The target is a FLYWCH-type domain-containing protein from Rotaria. An antibody Fv is modelled against a patch of its strands and adjoining loops, where lysines lie among small polar side chains and a few nonpolar ones.

Target sequence: MGEAFVTLTSEIQAKSPSISFINSNKGKPLLVADDYTFKLNKTTTSTKYWICTINGCAAKVHTDLNNGLMKTVGNHSHLPEKEKLEVREVREKIKQRAINETTPIPRIYDEECAKAMLSNTAIAILPSEREMSKKILFYIFLTVKIST

Starting antibody: VH: DVQLQESGPSLVKPSQTLSLTCSVTGDSVTRNGYSWIRKFPGNRLEYMGYVSKTGDTLYNPSLKSRISITRDTSKNQYYLDLNSVTTEDTATYYCANSRLNYWGQGTLVTVSA VL: DIVLTQSPATLSVTPGNSVSLSCRASQSIDYALHWYQQKSHESPRLLIKFADDLESGIPSRFSGSGSGTDFTLSINSVETEDFGMYFCQQDSEELPTFGGGTKLEIK

The predicted pose of the binder on its target:
């Protein structure tokens, strides 16, 4: 269990994304990279230009006419659905431990993030230890006040 | 690696059809698309047209209906036919892949009486 | 059609010096601009793709910059094998067009 997770984490940080293709409900091709989806914007005699399906997102992918990856451009302005769920699960685990233990929240944060083996995308959008601690302490404060 | 080689006549008379062959090795004309480009005296490059891996074509409108690009998948070759040539069609003709990162050596075709 | 204007038409340089070549597009093409080198009696060779992305196997003394309408190819410390023609090519419309070229020659 452990060695596969460590290897995957290192490779994700060092590599360009792998890409795959699915069809939309209307039969148009969608490019998938790191659980983000991209729609075909235009095609030239050399290049297919793909843009993120989320309005306002600046992320783009360029492929050759055989769908081989040539370049990725820009950053996503939103979470992929999978990474949102990963972040939510980690946050909930930290919150429950903070409620049920005397362990300092900074240590709970470090332990739970290490255990979760989050993807690079999930790590990049995870709230910092400081920000998450503030939210969790505020929640605990409200819960104790209401109970009392 | 992909290699491309143009072949055909070096001299063509006005009003005739210019016919060139591109031989492809290291790739299949059914896996990639391929293009014809020409360079005129004075170093001006003109993209002439393209045949896709499925056999669909796209032509430069400036060549109107004079151009035809075809292929023979069993020989792994594709062809340029340019009808009704004039001296203005004198150029070095290149074949290239769709990405334009593999080019043939080029062949000079002179159109002269 | 997108017209690409390259300047200067000819550039004379002593080996070891650095140069910059200009390509200007008639309308915005974002980053869809590629650079080619063509030496005497050779076919064109792709140097830079998508304005600034160095093609594999091309020496690091070549670099590209720009976006929209103004693009630059830079050669640091020109070597004797660098002399020849340089062309830009737009990849924004369905059919590509090429610039008129810049001849890089020994001073």
């Amino acid at each position: 269990m452990g060695e596969a997770f460590v290897t995957l984490t290192s490779e994700i940080q060092a590599k360009s994304p792998s890409i795959s293709f699915i069809n939309s409900n209307k039969g148009k091709p969608l490019l998938v990279a790191d659980d983000y989806t991209f729609k075909l914007n235009k095609t030239t005699t050399s290049t297919k230009y793909w843009i993120c399906t989320i309005n306002g997102c600046a992320a783009k992918v360029h492929t050759d006419l055989n769908n081989g990856l040539m370049k990725t451009v820009g950053n996503h302005s939103h979470l992929p659905e999978k990474e949102k769920l990963e972040v939510r699960e980690v946050r909930e685990k930290i919150k429950q431990r903070a409620i049920n233990e005397t362990t300092p929240i900074p240590r709970i944060y470090d332990e739970e993030c290490a255990k979760a083996m989050l993807s690079n995308t999930a790590i990049a959008i995870l709230p910092s230890e400081r920000e998450m601690s503030k939210k969790i302490l505020f929640y605990i404060f409200l819960t104790v006040k209401i109970s009392t | 690696d992909v290699q491309l080689q143009e072949s055909g006549p070096s001299l063509v008379k006005p009003s005739q059809t210019l016919s060139l062959t591109c031989s492809v090795t290291g790739d299949s004309v059914t896996r990639n698309g391929y293009s014809w480009i020409r360079k005129f005296p004075g170093n001006r490059l003109e993209y002439m047209g393209y045949v896709s891996k499925t056999g669909d074509t796209l032509y430069n409108p400036s060549l109107k209906s004079r151009i035809s690009i075809t292929r023979d998948t069993s020989k792994n070759q594709y062809y340029l036919d340019l009808n009704s040539v004039t001296t203005e069609d004198t150029a070095t003709y290149y074949c290239a892949n769709s990405r334009l990162n593999y080019w043939g050596q080029g062949t000079l075709v002179t159109v002269s009486a | 059609d997108i017209v690409l204007t390259q300047s200067p038409a000819t550039l004379s340089v002593t080996p070891g010096n650095s140069v910059s070549l200009s390509c200007r597009a008639s309308q915005s093409i974002d980053y869809a601009l590629h650079w080619y080198q063509q030496k005497s009696h050779e076919s064109p060779r792709l140097l830079i793709k998508f304005a600034d992305d160095l093609e594999s196997g091309i020496p690091s003394r070549f670099s590209g910059s720009g976006s929209g309408t103004d693009f630059t190819l830079s050669i640091n410390s020109v070597e004797t094998e660098d002399f020849g023609m340089y062309f830009c090519q737009q990849d924004s419309e369905e059919l590509p067009t090429f610039g008129g070229g810049t001849k890089l020659e020994i001073k």

Every structure here is a computed model of the complex, and every outcome is a prediction drawn from such models, with nothing measured. Antibody residues carry H: or L: for the heavy or light chain and are numbered sequentially along each; target residues have no prefix. The site comprises strand residues K42, Y49, K60, H62, M70, K71 and V73, and the loops T44 to T47 and D64 to N66. Each design is made from, and compared with, the incumbent, the best design so far.

H:R99, in CDR-H3, rests against M70. What does H:R99W do?

Predicted affinity falls, and the edit is dropped. The variant cannot be placed reliably on the target, so its contacts are unknown. A rigid indole may fit poorly where the flexible arginine lies.

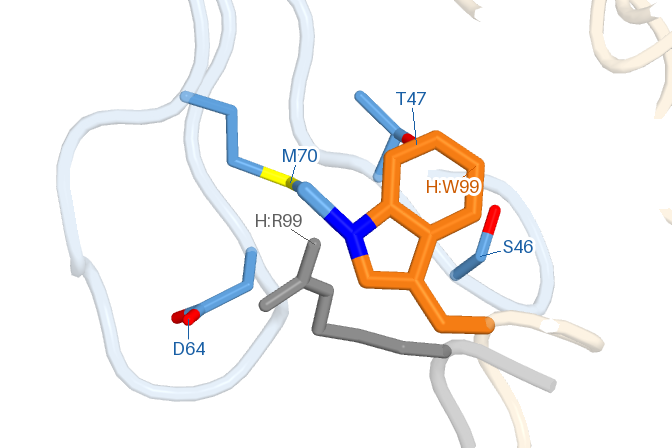
H:R99W is shown in gray (old) and orange (new), with target residues S46, T47, D64 and M70 in blue. These views use one predicted model apiece and draw its polar contacts as dashes; only those that persist from model to model count as bonds in the text.

L:A32, in CDR-L1, sits against Y49, while L:E93, in CDR-L3, only grazes T44. How does L:A32H/L:E93W fare?

Computed binding goes down sharply, and the starting antibody remains the incumbent. No dependable pose emerges. Histidine could crowd Y49, or replacing the glutamate could be costly; this design cannot separate the two.

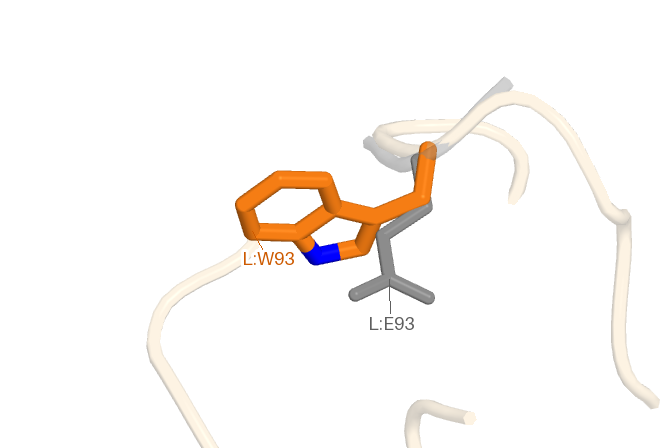
L:E93W is laid onto the earlier design's pose, with no target residue near enough to draw.

In CDR-L3, L:S92 hydrogen-bonds to K42 through both side chain and backbone, and the backbone of L:E94 bonds to that of T45. What follows from L:S92R/L:E94D?

Predicted affinity decreases greatly, so neither edit is kept. The model gives no trustworthy arrangement. Arginine beside K42 would bring like charges together, a plausible penalty, though the aspartate may also contribute.

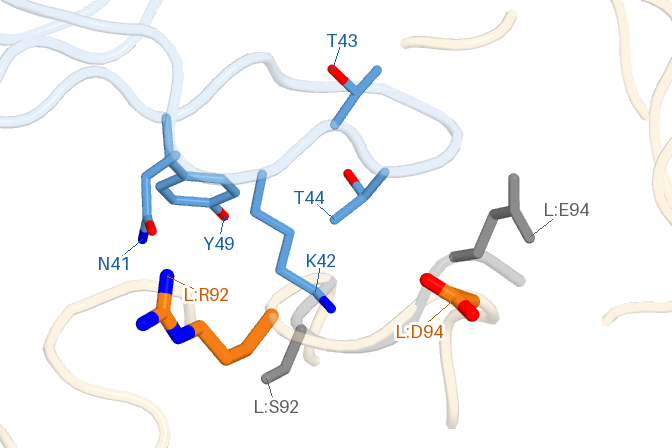
L:S92R/L:E94D is shown with target residues N41, K42, T43, T44 and Y49.

H:L58, in CDR-H2, just reaches T45. What is the effect of H:L58Y?

Predicted affinity is about unchanged, and the incumbent stays. The tyrosine lies against T45, but L:D91 loses its packing with T44 and L:E94 its backbone bond to T45. The gain on one chain seems to be offset on the other.

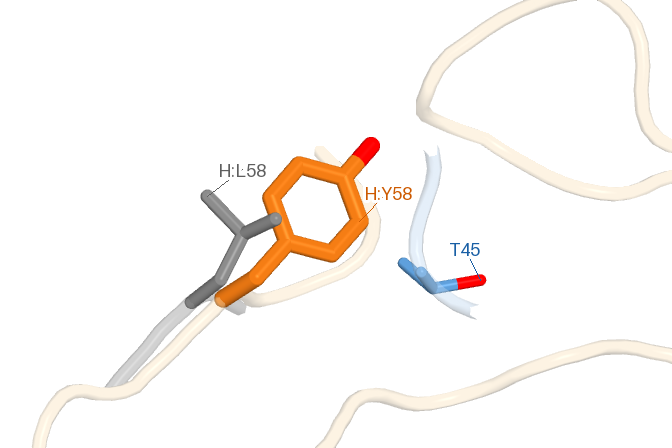
H:L58Y is shown beside target residue T45.

H:N32, in CDR-H1, forms a hydrogen bond with N66. What happens with H:N32V?

Computed binding holds roughly level, and the edit is not adopted. Valine cannot make that bond and only brushes N66. Meanwhile S46 trades its bond with the H:S98 backbone for one with L:D91. The asparagine's bond appears dispensable, perhaps because H:R31 and H:K53 still hold N66.

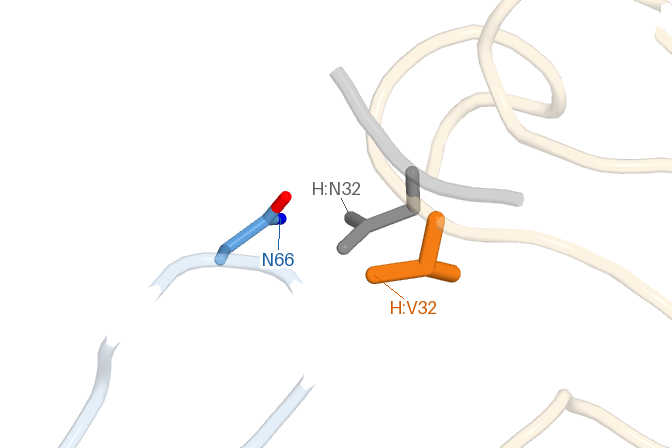
H:N32V is shown beside target residue N66.

L:E93 has only marginal contact with T44. How does L:E93R behave on its own?

Predicted affinity falls steeply, and the glutamate stays. The variant has no reliable pose, and the old contact is too slight to explain the loss. Reversing a charge near K42 may be unfavorable, or the edit may disturb the shape of CDR-L3.

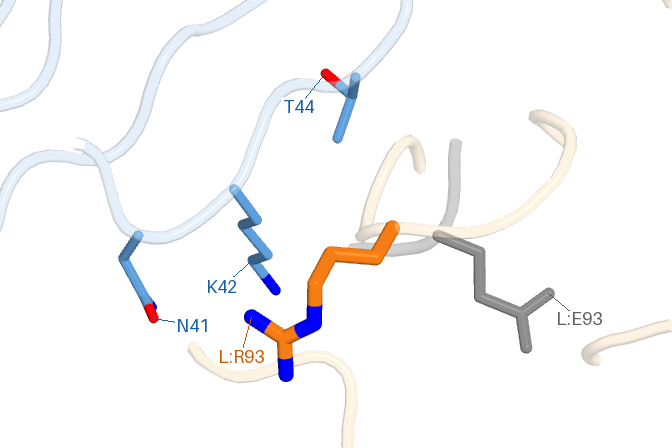
L:E93R is laid onto the earlier design's pose, with target residues N41, K42 and T44.

The backbone of H:R31, in CDR-H1, bonds to N66. L:D91, in CDR-L3, hydrogen-bonds to T44, T47 and Y49. What comes of H:R31S/L:D91T?

Computed binding goes far down, and both edits are discarded. The complex cannot be modelled with confidence. Suspicion falls on L:D91T, since serine retains a backbone to offer N66, whereas threonine's hydroxyl is unlikely to replace a carboxylate accepting bonds from several directions. Neither edit is tested alone, however.

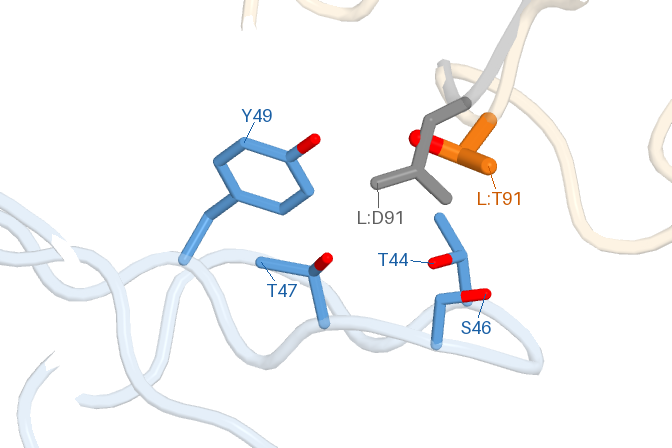
L:D91T is laid onto the earlier design's pose, with target residues T44, S46, T47 and Y49.

H:R99 touches M70, and L:S92 bonds to K42. Where does H:R99Q/L:S92Y lead?

Predicted affinity stays much the same, leaving the incumbent in place. Glutamine settles against D64. Tyrosine keeps the backbone bond to K42 and replaces serine's side-chain bond with packing along the lysine. Both positions seem to allow some variety, although opposing effects could be cancelling.

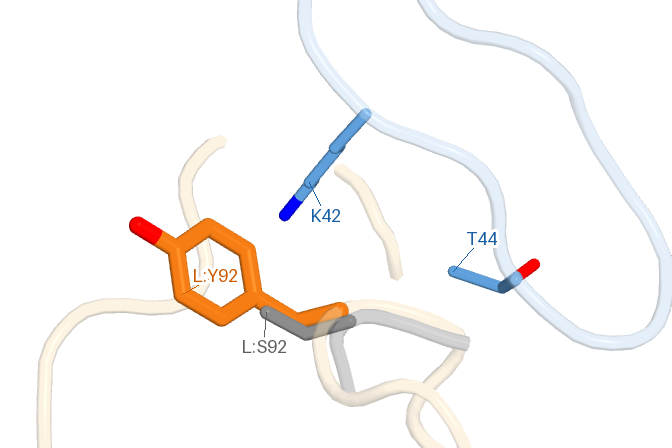
L:S92Y is shown with target residues K42 and T44.

H:R31 meets N66 through its backbone, and L:D53, in CDR-L2, lies at the fringe of M70 and K71. What does H:R31K/L:D53V bring?

Predicted affinity rises, and this design becomes the incumbent. Lysine preserves the backbone bond to N66, and valine now presses against K71. A lysine's long hydrocarbon stem can suit a small nonpolar neighbor, which may explain the gain, but the credit belongs to the pair of edits.

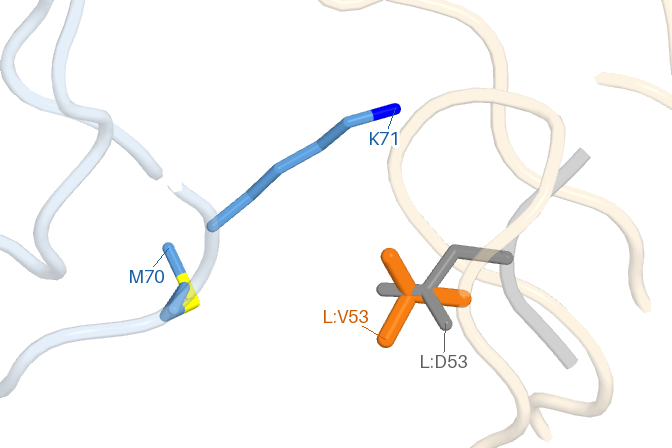
L:D53V is shown with target residues M70 and K71.

In this incumbent, H:R99 lies against both D64 and M70, and L:S92 still bonds to K42. How does H:R99Y/L:S92A compare?

Computed binding goes down, and the pair is set aside. Tyrosine contacts S46, D64 and L65 and bonds to the L65 backbone, but leaves M70. Alanine keeps only the backbone bond to K42. Elsewhere, H:Y47 parts from T45 and H:Y50 from L65, while S46 switches from H:S98 to L:D91. As with tryptophan, a large ring at H:99 may be hard to accommodate, though the missing serine hydroxyl could matter too.

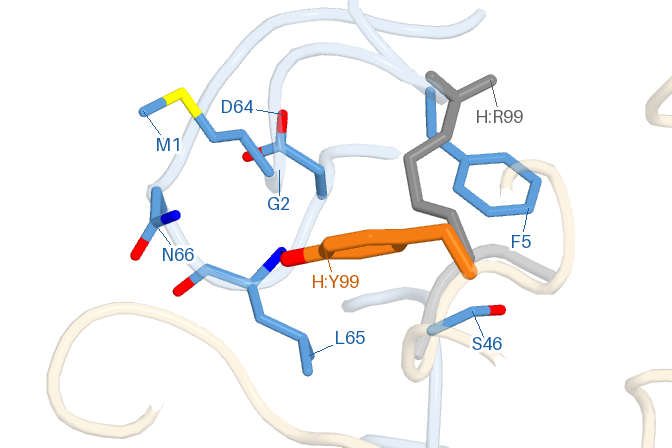
H:R99Y is shown with the old binder laid onto the new pose, near target residues including S46, D64, L65 and N66.

L:D91 bonds to T44, T47 and Y49, while L:E93 skims T44. What is the result of L:D91L/L:E93D?

Predicted affinity decreases by a wide margin, and the incumbent stands. No convincing pose is found. Leucine resembles aspartate in shape but its side chain cannot hydrogen-bond, so it probably leaves the target's hydroxyls without a partner. Shortening L:E93 may add to the cost.

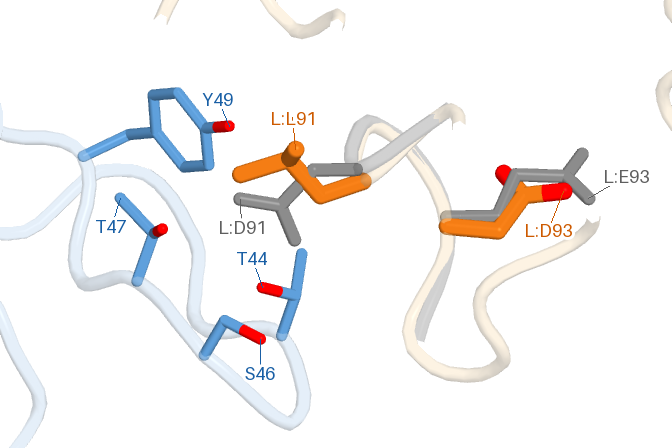
L:D91L/L:E93D is laid onto the earlier design's pose, with target residues T44, S46, T47 and Y49.

L:Y31, in CDR-L1, leans on V73. What does L:Y31D do?

Predicted affinity increases, and the edit joins the incumbent. The aspartate touches and hydrogen-bonds to H62 and forms a salt bridge with K71. These interactions apparently outweigh the loss of the V73 contact, the salt bridge from L:D30 to K60, and the packing of H:Y50 against L65. A short acid seems well matched to the neighboring histidine and lysine.

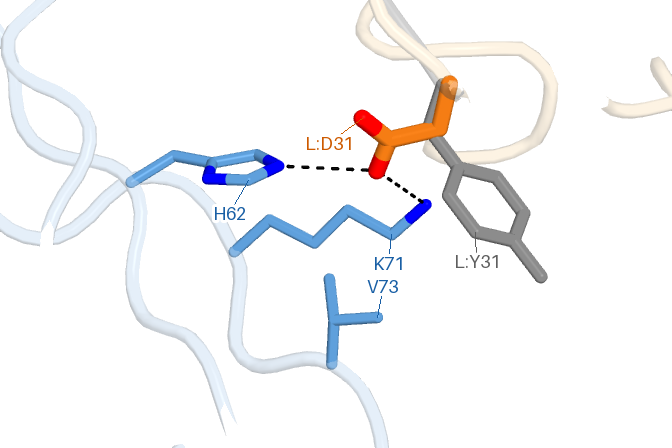
L:Y31D is shown with target residues H62, K71 and V73.

L:D52, in CDR-L2, also makes a salt bridge with K71. How does the complex respond to L:D52E?

Computed binding hardly moves, so the aspartate is retained. Glutamate keeps the salt bridge and adds some packing against K71. The charge probably matters more here than the side chain's length.

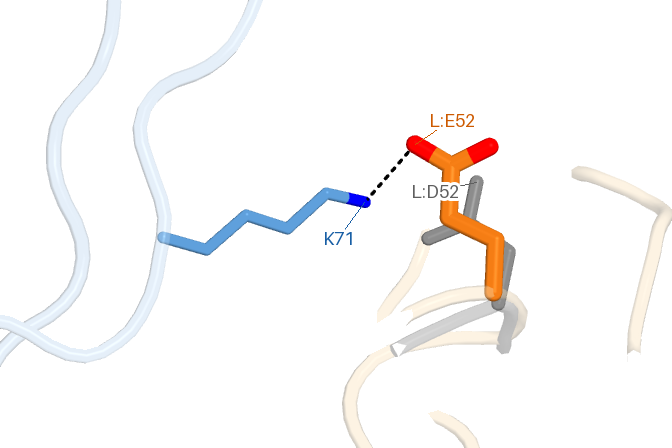
L:D52E is shown beside target residue K71.

L:F50, in CDR-L2, nestles among T47, Y49, H62, M70 and K71, with a backbone bond to K71. What happens with L:F50Q?

Predicted affinity falls a long way, and the edit is rejected. Glutamine hydrogen-bonds to Y49 and H62 and keeps the contacts with M70 and K71. However, the ring's packing against T47, Y49 and H62 is gone, L:D31 loses H62, and H:R99 loses M70. The new polar bonds seem a poor substitute for an aromatic surface that fills this space and supports its neighbors.

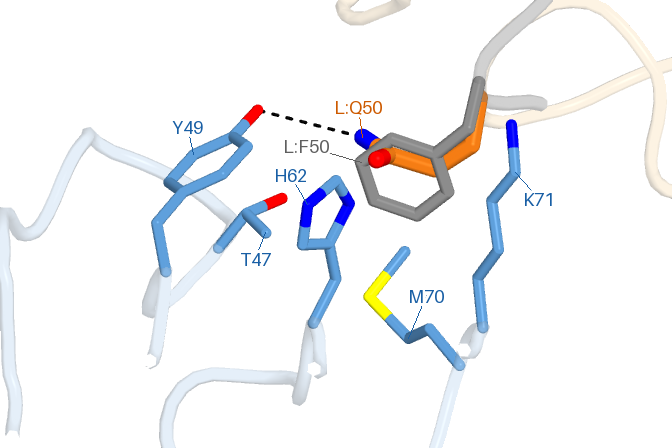
L:F50Q is shown with target residues T47, Y49, H62, M70 and K71.

The best design overall is H:R31K/L:Y31D/L:D53V. Its predicted affinity is far above that of the start, and its interface is modelled with confidence.

Final antibody: VH: DVQLQESGPSLVKPSQTLSLTCSVTGDSVTKNGYSWIRKFPGNRLEYMGYVSKTGDTLYNPSLKSRISITRDTSKNQYYLDLNSVTTEDTATYYCANSRLNYWGQGTLVTVSA VL: DIVLTQSPATLSVTPGNSVSLSCRASQSIDDALHWYQQKSHESPRLLIKFADVLESGIPSRFSGSGSGTDFTLSINSVETEDFGMYFCQQDSEELPTFGGGTKLEIK

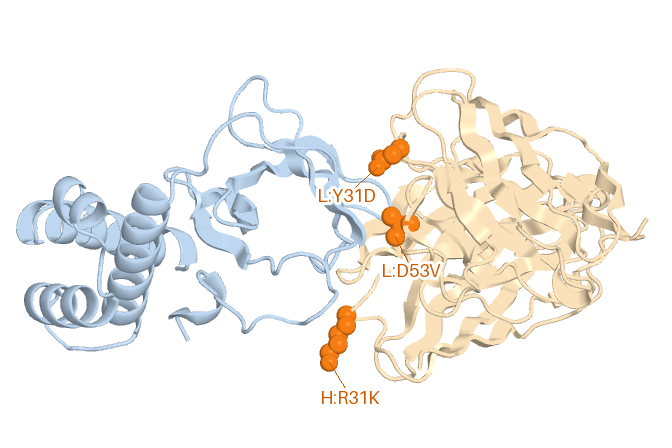
The final complex shows the target in pale blue and the binder in pale orange, with side chains that differ from the start as orange spheres.

The predictions favor an interface carried largely by the light chain: an aromatic ring at L:50 among Y49, H62 and M70, and probably an aspartate at L:91 to bond with T44, T47 and Y49. Around K71 they favor aspartate at L:31, which also reaches H62, and either acid at L:52. Valine at L:53 suits this patch too, though its benefit is seen only together with H:R31K. The heavy chain holds T45 and N66 and tolerates H:N32V or H:L58Y without gain.

The clearest things to avoid are a polar replacement for the L:50 ring and arginine at L:93. Large aromatics at H:99 also fare poorly, while paired edits cast doubt on threonine or leucine at L:91, histidine at L:32 and arginine at L:92. On this target, a new contact is expected to help only when it is worth more than the contacts it displaces.